Designing a minibinder for a MarR family protein

The target is a MarR family protein from Rhodobacterales: MEDLKGAVRPEEDCVTREDSQAQGTGAAGTEAEAQPSGKRRLDLDHYAPFLLAAVHTAWSRQIAGPFRDGYELGVVEWRVIAMLSVHPGASASQLCALLRMDKSAISRSLHLLSNRGYLDWEASPGDVRRRSWWLSDSGQELFEALLDIALDAEARMLEGVSVAELETFMGVMRKFLTNLEEESD

The starting binder is: MSSKRDRATERLMEVYKRMFKRYVERLRKSGEGNAEELAEKRLLDIAEGIAKVNPSITVEEIKAFLIA

Predicted structure:
């Protein structure tokens, strides 16, 4: 389960929030509170973390087939390619931070993509042991082909959604990220 | 010569130019009454994001490229 990463945005709305115990454990919606009465149920249709996961899963399925069948790539490779388009010259540790993924998974994807000729690398300025990663010319062409597929899937997801609704939704998601990532502890 | 970073920045700007044109077309099709305001806000957001990572290019230079 990969988290969305986005820019931090303006002031957050201060909404009354109860404890977040269910949020810390019930992101998947599999656990209901144990209660002596035994009647309490989690309403997954109105539980935002479940809906976010469901939308992400459904959208990912739209692109996974074409990515696998046309290019022999998975979601992790797509995320690495897309992130390098936005952050050219990123190190493996920078990609781990940006993608919220462990270093072994990122390293395996970088080497897979590099072995296929989609990436170039060079020693980072000031640290010859750290690699800066880049899309090669063929990697850029691959990114643009995969992006076309991803944008078409997004267009299907957006049918019946006004631009104003989408802008509001994007703002709310950025507030979610701010709330979840501002913890000092 | 042209540094890897300069080439990568040009490629990124071309990708965002294409995405911005798609956004503007979606606005045009939707008939939004504030389409011009929404397009300007999106243009500025993109340009500021690119400039933050590429300090040698100004926001105004990026905006001009995206609408050319």
């Amino acid at each position: 389960m990969e988290d969305l990463k986005g820019a931090v945005r303006p002031e957050e709305d201060c909404v009354t929030r109860e404890d977040s115990q269910a949020q810390g454990t019930g992101a998947a919606g599999t656990e209901a509170e144990a209660q002596p009465s035994g009647k309490r149920r989690l309403d997954l249709d109105h539980y935002a973390p479940f809906l976010l996961a469901a939308v992400h899963t459904a959208w990912s399925r739209q692109i996974a087939g074409p990515f696998r069948d046309g290019y022999e790539l998975g979601v992790v490779e797509w995320r690495v390619i897309a992130m390098l388009s936005v952050h050219p010259g990123a190190s493996a540790s920078q990609l781990c931070a940006l993608l919220r993924m462990d270093k072994s998974a990122i390293s395996r994807s970088l080497h897979l993509l590099s072995n296929r000729g989609y990436l170039d690398w060079e020693a980072s300025p000031g640290d010859v042991r750290r690699r800066s990663w880049w899309l090669s010319d063929s990697g850029q062409e691959l990114f643009e082909a995969l992006l076309d597929i991803a944008l078409d899937a997004e267009a299907r997801m957006l049918e019946g959604v006004s631009v104003a609704e989408l802008e509001t939704f994007m703002g709310v998601m950025r507030k979610f990220l701010t709330n979840l990532e501002e913890e000092s502890d | 010569m042209s540094s890897k970073r300069d080439r990568a920045t040009e490629r990124l700007m071309e990708v965002y130019k294409r995405m911005f044109k798609r956004y503007v077309e979606r606005l045009r099709k939707s008939g939004e009454g504030n389409a011009e305001e929404l397009a300007e806000k999106r243009l500025l957001d993109i340009a500021e994001g690119i400039a933050k990572v590429n300090p040698s290019i100004t926001v105004e230079e990026i905006k001009a490229f995206l609408i050319a």

All the structures and binding outcomes here come from prediction, and none has been measured.

1. Problem: What does E32M, a replacement in the loop after the binder's first helix, do to predicted binding? Solution: Predicted binding is reduced. The binder's E32 rests against target V163 and hydrogen bonds to its backbone, while the M32 variant cannot be placed reliably on the target. A long, flexible, nonpolar side chain may fit this spot poorly. The starting design is kept.

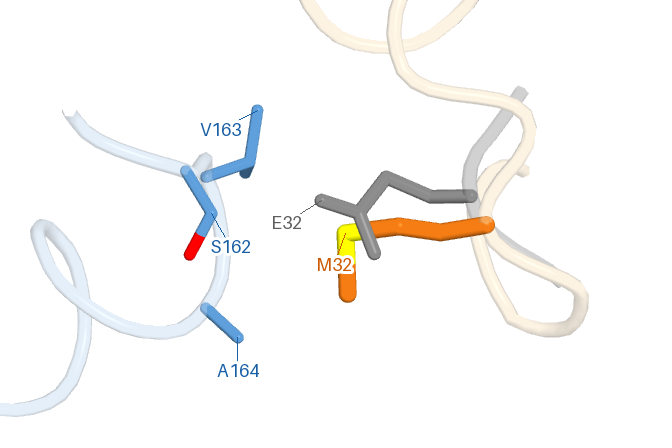
E32M near target S162, V163 and A164, with the old side chain in gray, the new one in orange and the target's residues in blue. These views use one predicted model apiece and draw its polar contacts as dashes; the text goes by what most predictions agree on, which may be fewer bonds.

2. Problem: How does the binder fare with S30V, at the end of its first helix? Solution: Predicted binding is unchanged. Serine only grazes target V163, and valine only grazes target V161. The position seems too peripheral for added nonpolar surface to matter, and S30 stays.

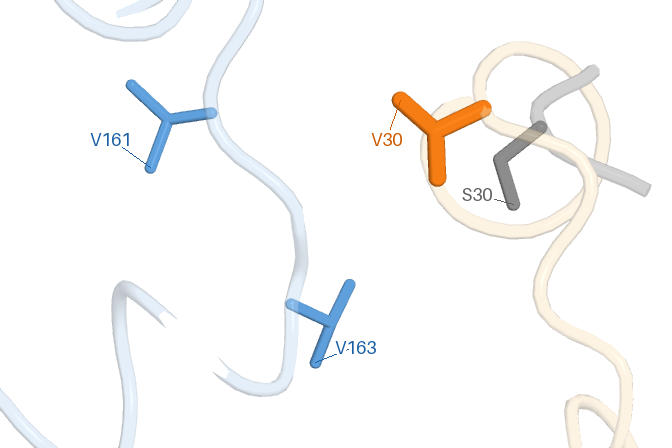
S30V beside target V161 and V163.

3. Problem: What happens when R5L and R11E are made together in the first helix? Solution: The variant is far less likely to bind, by the model, and has no dependable docked position. Binder R5 normally lies against target W134 and hydrogen bonds to the backbone of P88, a bond leucine's side chain cannot make. Binder R11 touches target Q140 and forms a salt bridge with D137, which glutamate would tend to repel. Either change could be responsible, and both are dropped.

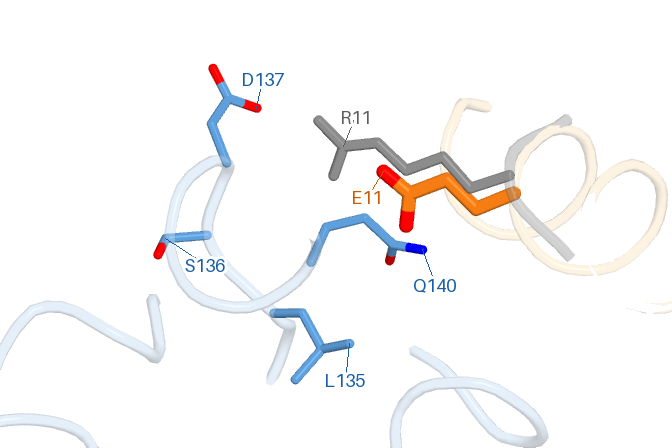
R11E, laid onto the earlier design's pose, near target D137 and Q140.

4. Problem: How does the first helix respond to L12F with R26T? Solution: The pair is predicted to diminish binding sharply, leaving the binder's placement uncertain. Binder L12 sits against target V86, where phenylalanine may be too bulky. Binder R26 lies along target L158 and V163 and hydrogen bonds to the backbone of V161, a reach threonine is unlikely to match. This round cannot separate the two effects, and neither replacement is kept.

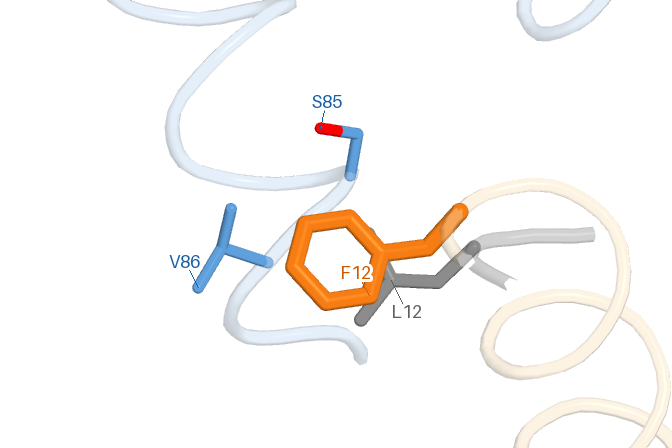
L12F beside target S85 and V86.

5. Problem: Does T58S, in a loop near the binder's C-terminus, make a difference? Solution: The variant comes out level in the prediction. Neither side chain has a lasting contact with the target, so removing a methyl group probably goes unnoticed at the interface. T58 remains.

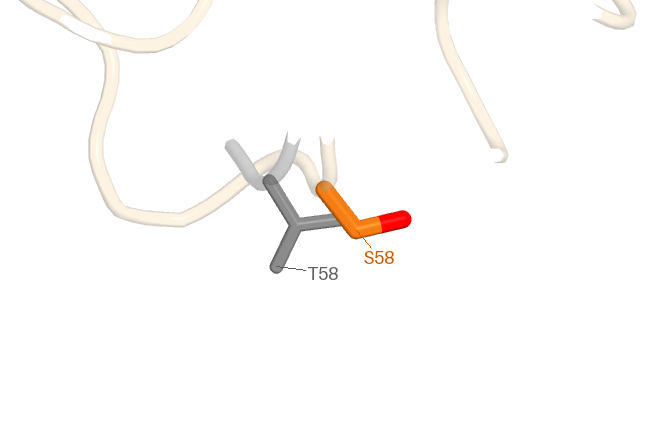
T58S, with no target residue close enough to be drawn.

6. Problem: What follows from R22E, which reverses a charge in the first helix? Solution: This design underperforms badly in silico, and the model finds no trustworthy arrangement for the complex. Binder R22 leans on target L151, whose neighbors D148, D152 and E154 are all acidic. Repulsion between these and the new glutamate is a plausible cause. The replacement is discarded.

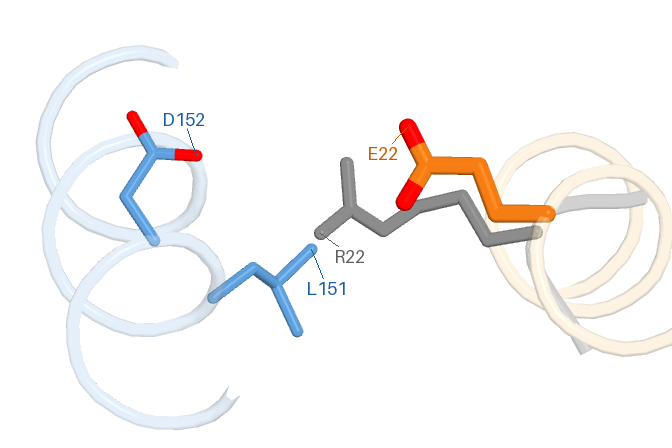
R22E, laid onto the earlier design's pose, near target L151 and D152.

7. Problem: What about a neutral residue at the same position, R22T? Solution: Predicted binding is essentially unchanged. Threonine gives up the contact with target L151, while binder E32 trades its packing against target V163 for a hydrogen bond to the backbone of A164. Since arginine can go at little cost, the previous round's loss probably owes more to the added negative charge. The starting design is still the best design so far.

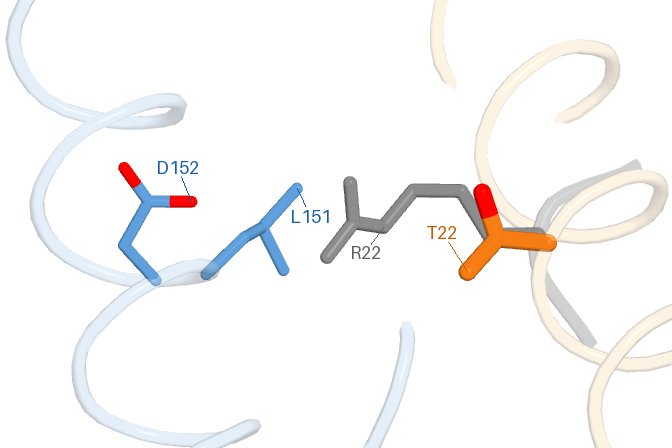
R22T near target L151 and D152.

8. Problem: How do R7K and V15T, both in the first helix, affect the design? Solution: Predicted binding is improved. Binder R7 has no persistent partner, but K7 forms a salt bridge with target D137. Threonine, similar in shape to valine, preserves the contact of binder position 15 with target F143. The new salt bridge is an appealing explanation, though neither replacement is tested alone. Both enter the best design so far.

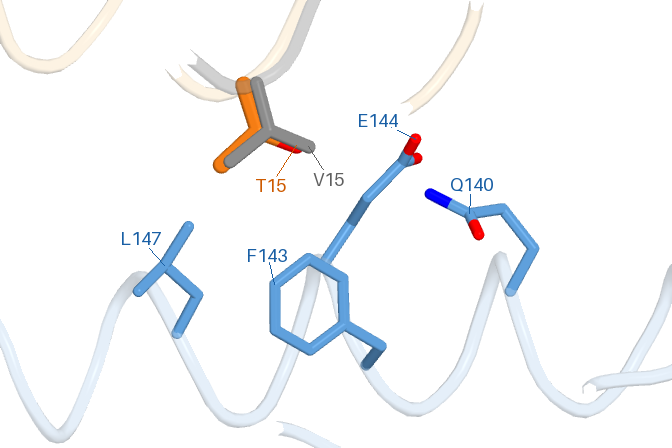
V15T among target Q140, F143, E144 and L147.

9. Problem: What is the effect of K7G in the first helix together with E32D in the following loop? Solution: The variant comes out far behind in the prediction and cannot be docked with any certainty. Glycine removes the salt bridge from binder K7 to target D137 and tends to loosen helices. Binder E32 now hydrogen bonds to the backbone of target V163 and A164, which the shorter aspartate may struggle to reach. Their separate contributions are unknown, and neither is carried forward.

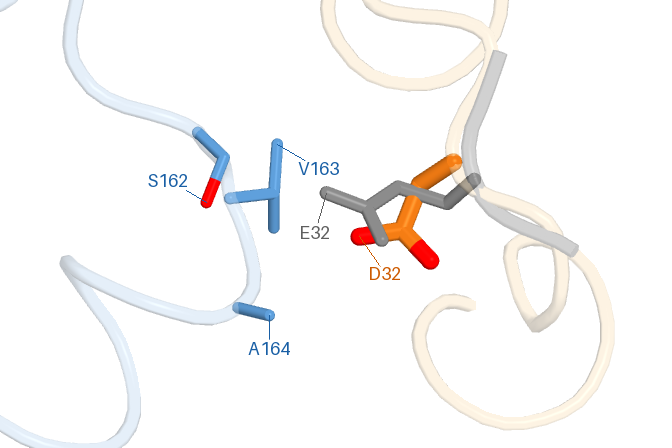
E32D near target S162, V163 and A164.

10. Problem: Where does the design stand after K7S and R18E in the first helix? Solution: It is much less likely to bind, by the model, with no reliable binding geometry. Serine cannot reproduce the salt bridge of binder K7 with target D137. Binder R18 touches target L147 and pairs with D148, so glutamate there would set acid against acid. Together the replacements probably undo the charge match with this target helix, and both are dropped.

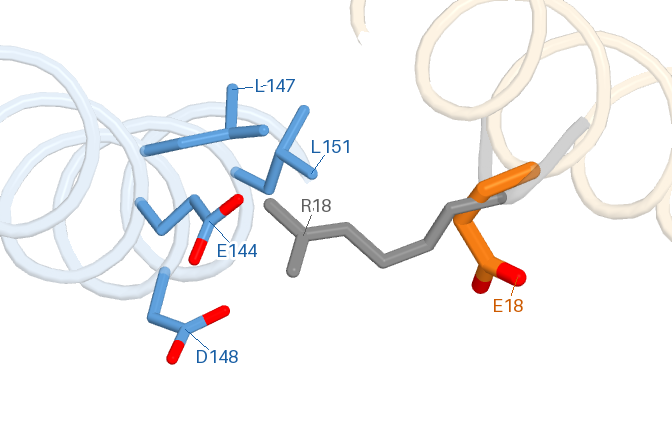
R18E near target E144, L147, D148 and L151.

11. Problem: What comes of M19L in the first helix and G49L in the second? Solution: This variant outperforms the best design so far in silico. Binder M19 merely brushes target L151, whereas L19 packs against it. Binder G49 has no stable contact, but L49 reaches target V86. Elsewhere, binder K4 gains contact with target E122, and binder V53 with target P88. Fuller nonpolar packing probably helps, and leucine also favors a helix more than glycine does. The credit cannot be divided, and both replacements are kept.

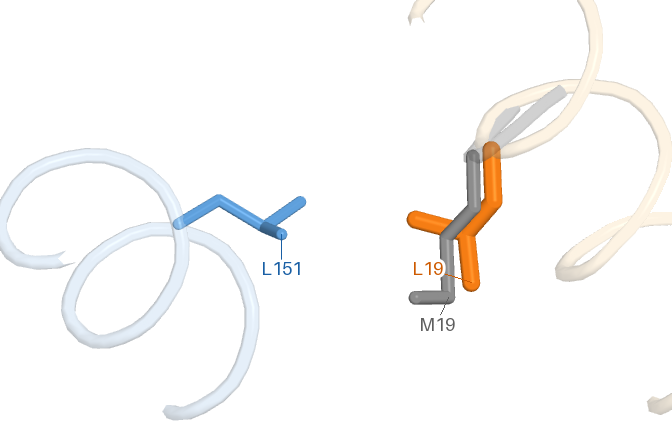
M19L beside target L151.

12. Problem: How does Y16Q, in the middle of the first helix, turn out? Solution: The replacement is predicted to boost binding. Binder Y16 only skims target V86, and Q16 has no regular contact with the target, although binder E32 gains packing against target A164. These contacts do not clearly explain the gain. Q16 becomes part of the best design so far.

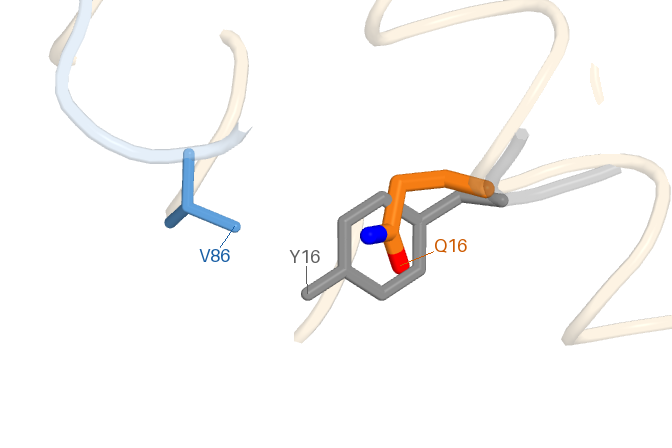
Y16Q near target V86.

13. Problem: What happens with L12F in the first helix, this time paired with L49R in the second? Solution: The design comes out behind in the prediction. Binder F12 still meets target V86, but the by now light contact of binder L49 with V86 disappears with arginine. Binder V53 loses target P88, and binder E32 loses both its packing and its hydrogen bond with target A164. Extra bulk or charge near V86 may shift the binder, though neither replacement is isolated. Both leucines stay.

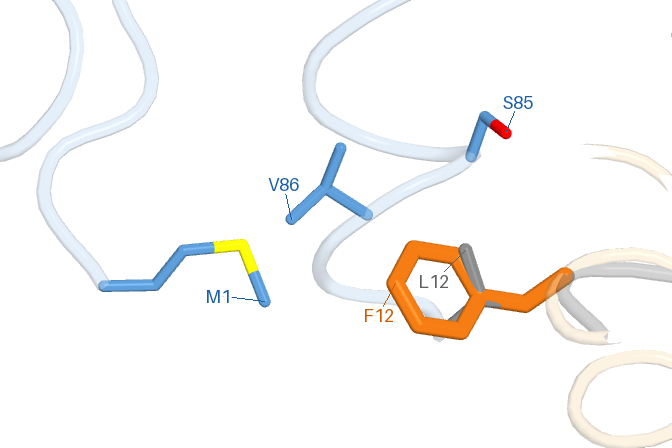
L12F near target S85 and V86.

14. Problem: How does the loop take a different nonpolar residue, E32V? Solution: Predicted binding is about the same. Valine stays against target V163 but gives up the backbone hydrogen bonds and the contact with A164. Binder Y23 and R26 also lose their packing against target V163, and R26 its hydrogen bond to target V161. These contacts therefore appear dispensable here. The first round's loss may reflect methionine's shape, although the surrounding design has changed since. E32 is retained.

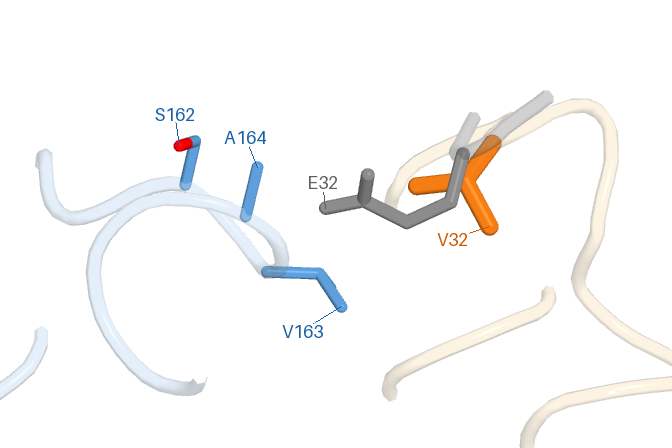
E32V near target S162, V163 and A164.

15. Problem: What do S3T in the first helix and E36A in the second achieve? Solution: The variant performs about equally in silico. Neither position engages the target consistently, before or after, which probably explains the lack of effect. Neither replacement is adopted.

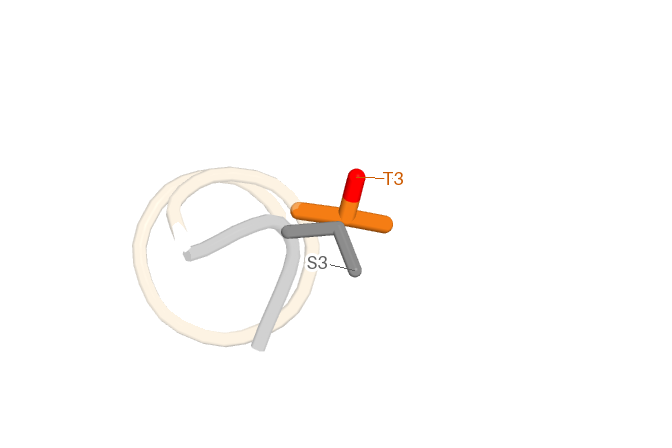
S3T, with no target residue close enough to be drawn.

The best design overall comes from round 12 and carries R7K, V15T, Y16Q, M19L and G49L. It is far more likely to bind than the starting design, by the model, and its interface is predicted with confidence.

Its sequence is: MSSKRDKATERLMETQKRLFKRYVERLRKSGEGNAEELAEKRLLDIAELIAKVNPSITVEEIKAFLIA

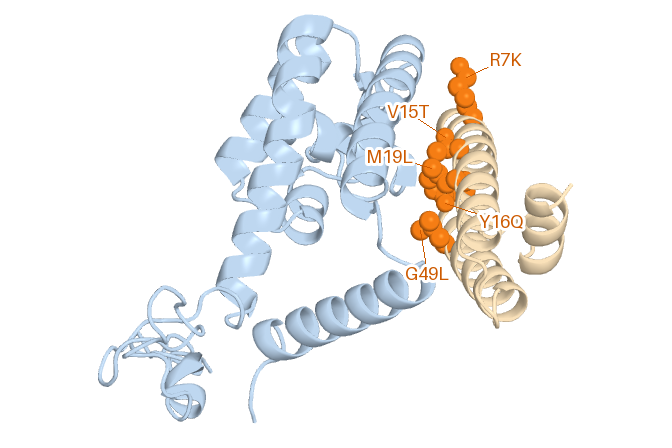
The whole final complex, with the target in pale blue, the binder in pale orange and the side chains that differ from the start as orange spheres.

For this target, the predictions favor a long binder helix that combines positive charges with modestly sized packing residues. Binder K7 and R11 pair with target D137, R18 with D148, and R22 with E154, while R42 of the second helix pairs with E167. Position 22 tolerates neutral threonine, but every variant with glutamate at 11, 18 or 22 is predicted to bind far less well, with only position 22 tested alone.

The favored packing places binder K4, R5 and A8 against target W134, A8 and V53 against P88, L12 against V86, a small branched residue at 15 against F143, and L19 against L151. Leucine at 49 belongs to an improved pair, and glutamine is preferred to tyrosine at 16. Binder Y23, R26, L27 and E32 gather around target V163, where valine can stand in at 32 but methionine is disfavored. The predictions also caution against phenylalanine at 12, arginine at 49, and the shorter residues tried at 5, 7, 26 and (as aspartate) 32, though these appear only in pairs. The replacements tried at 3, 30, 36 and 58 make little predicted difference.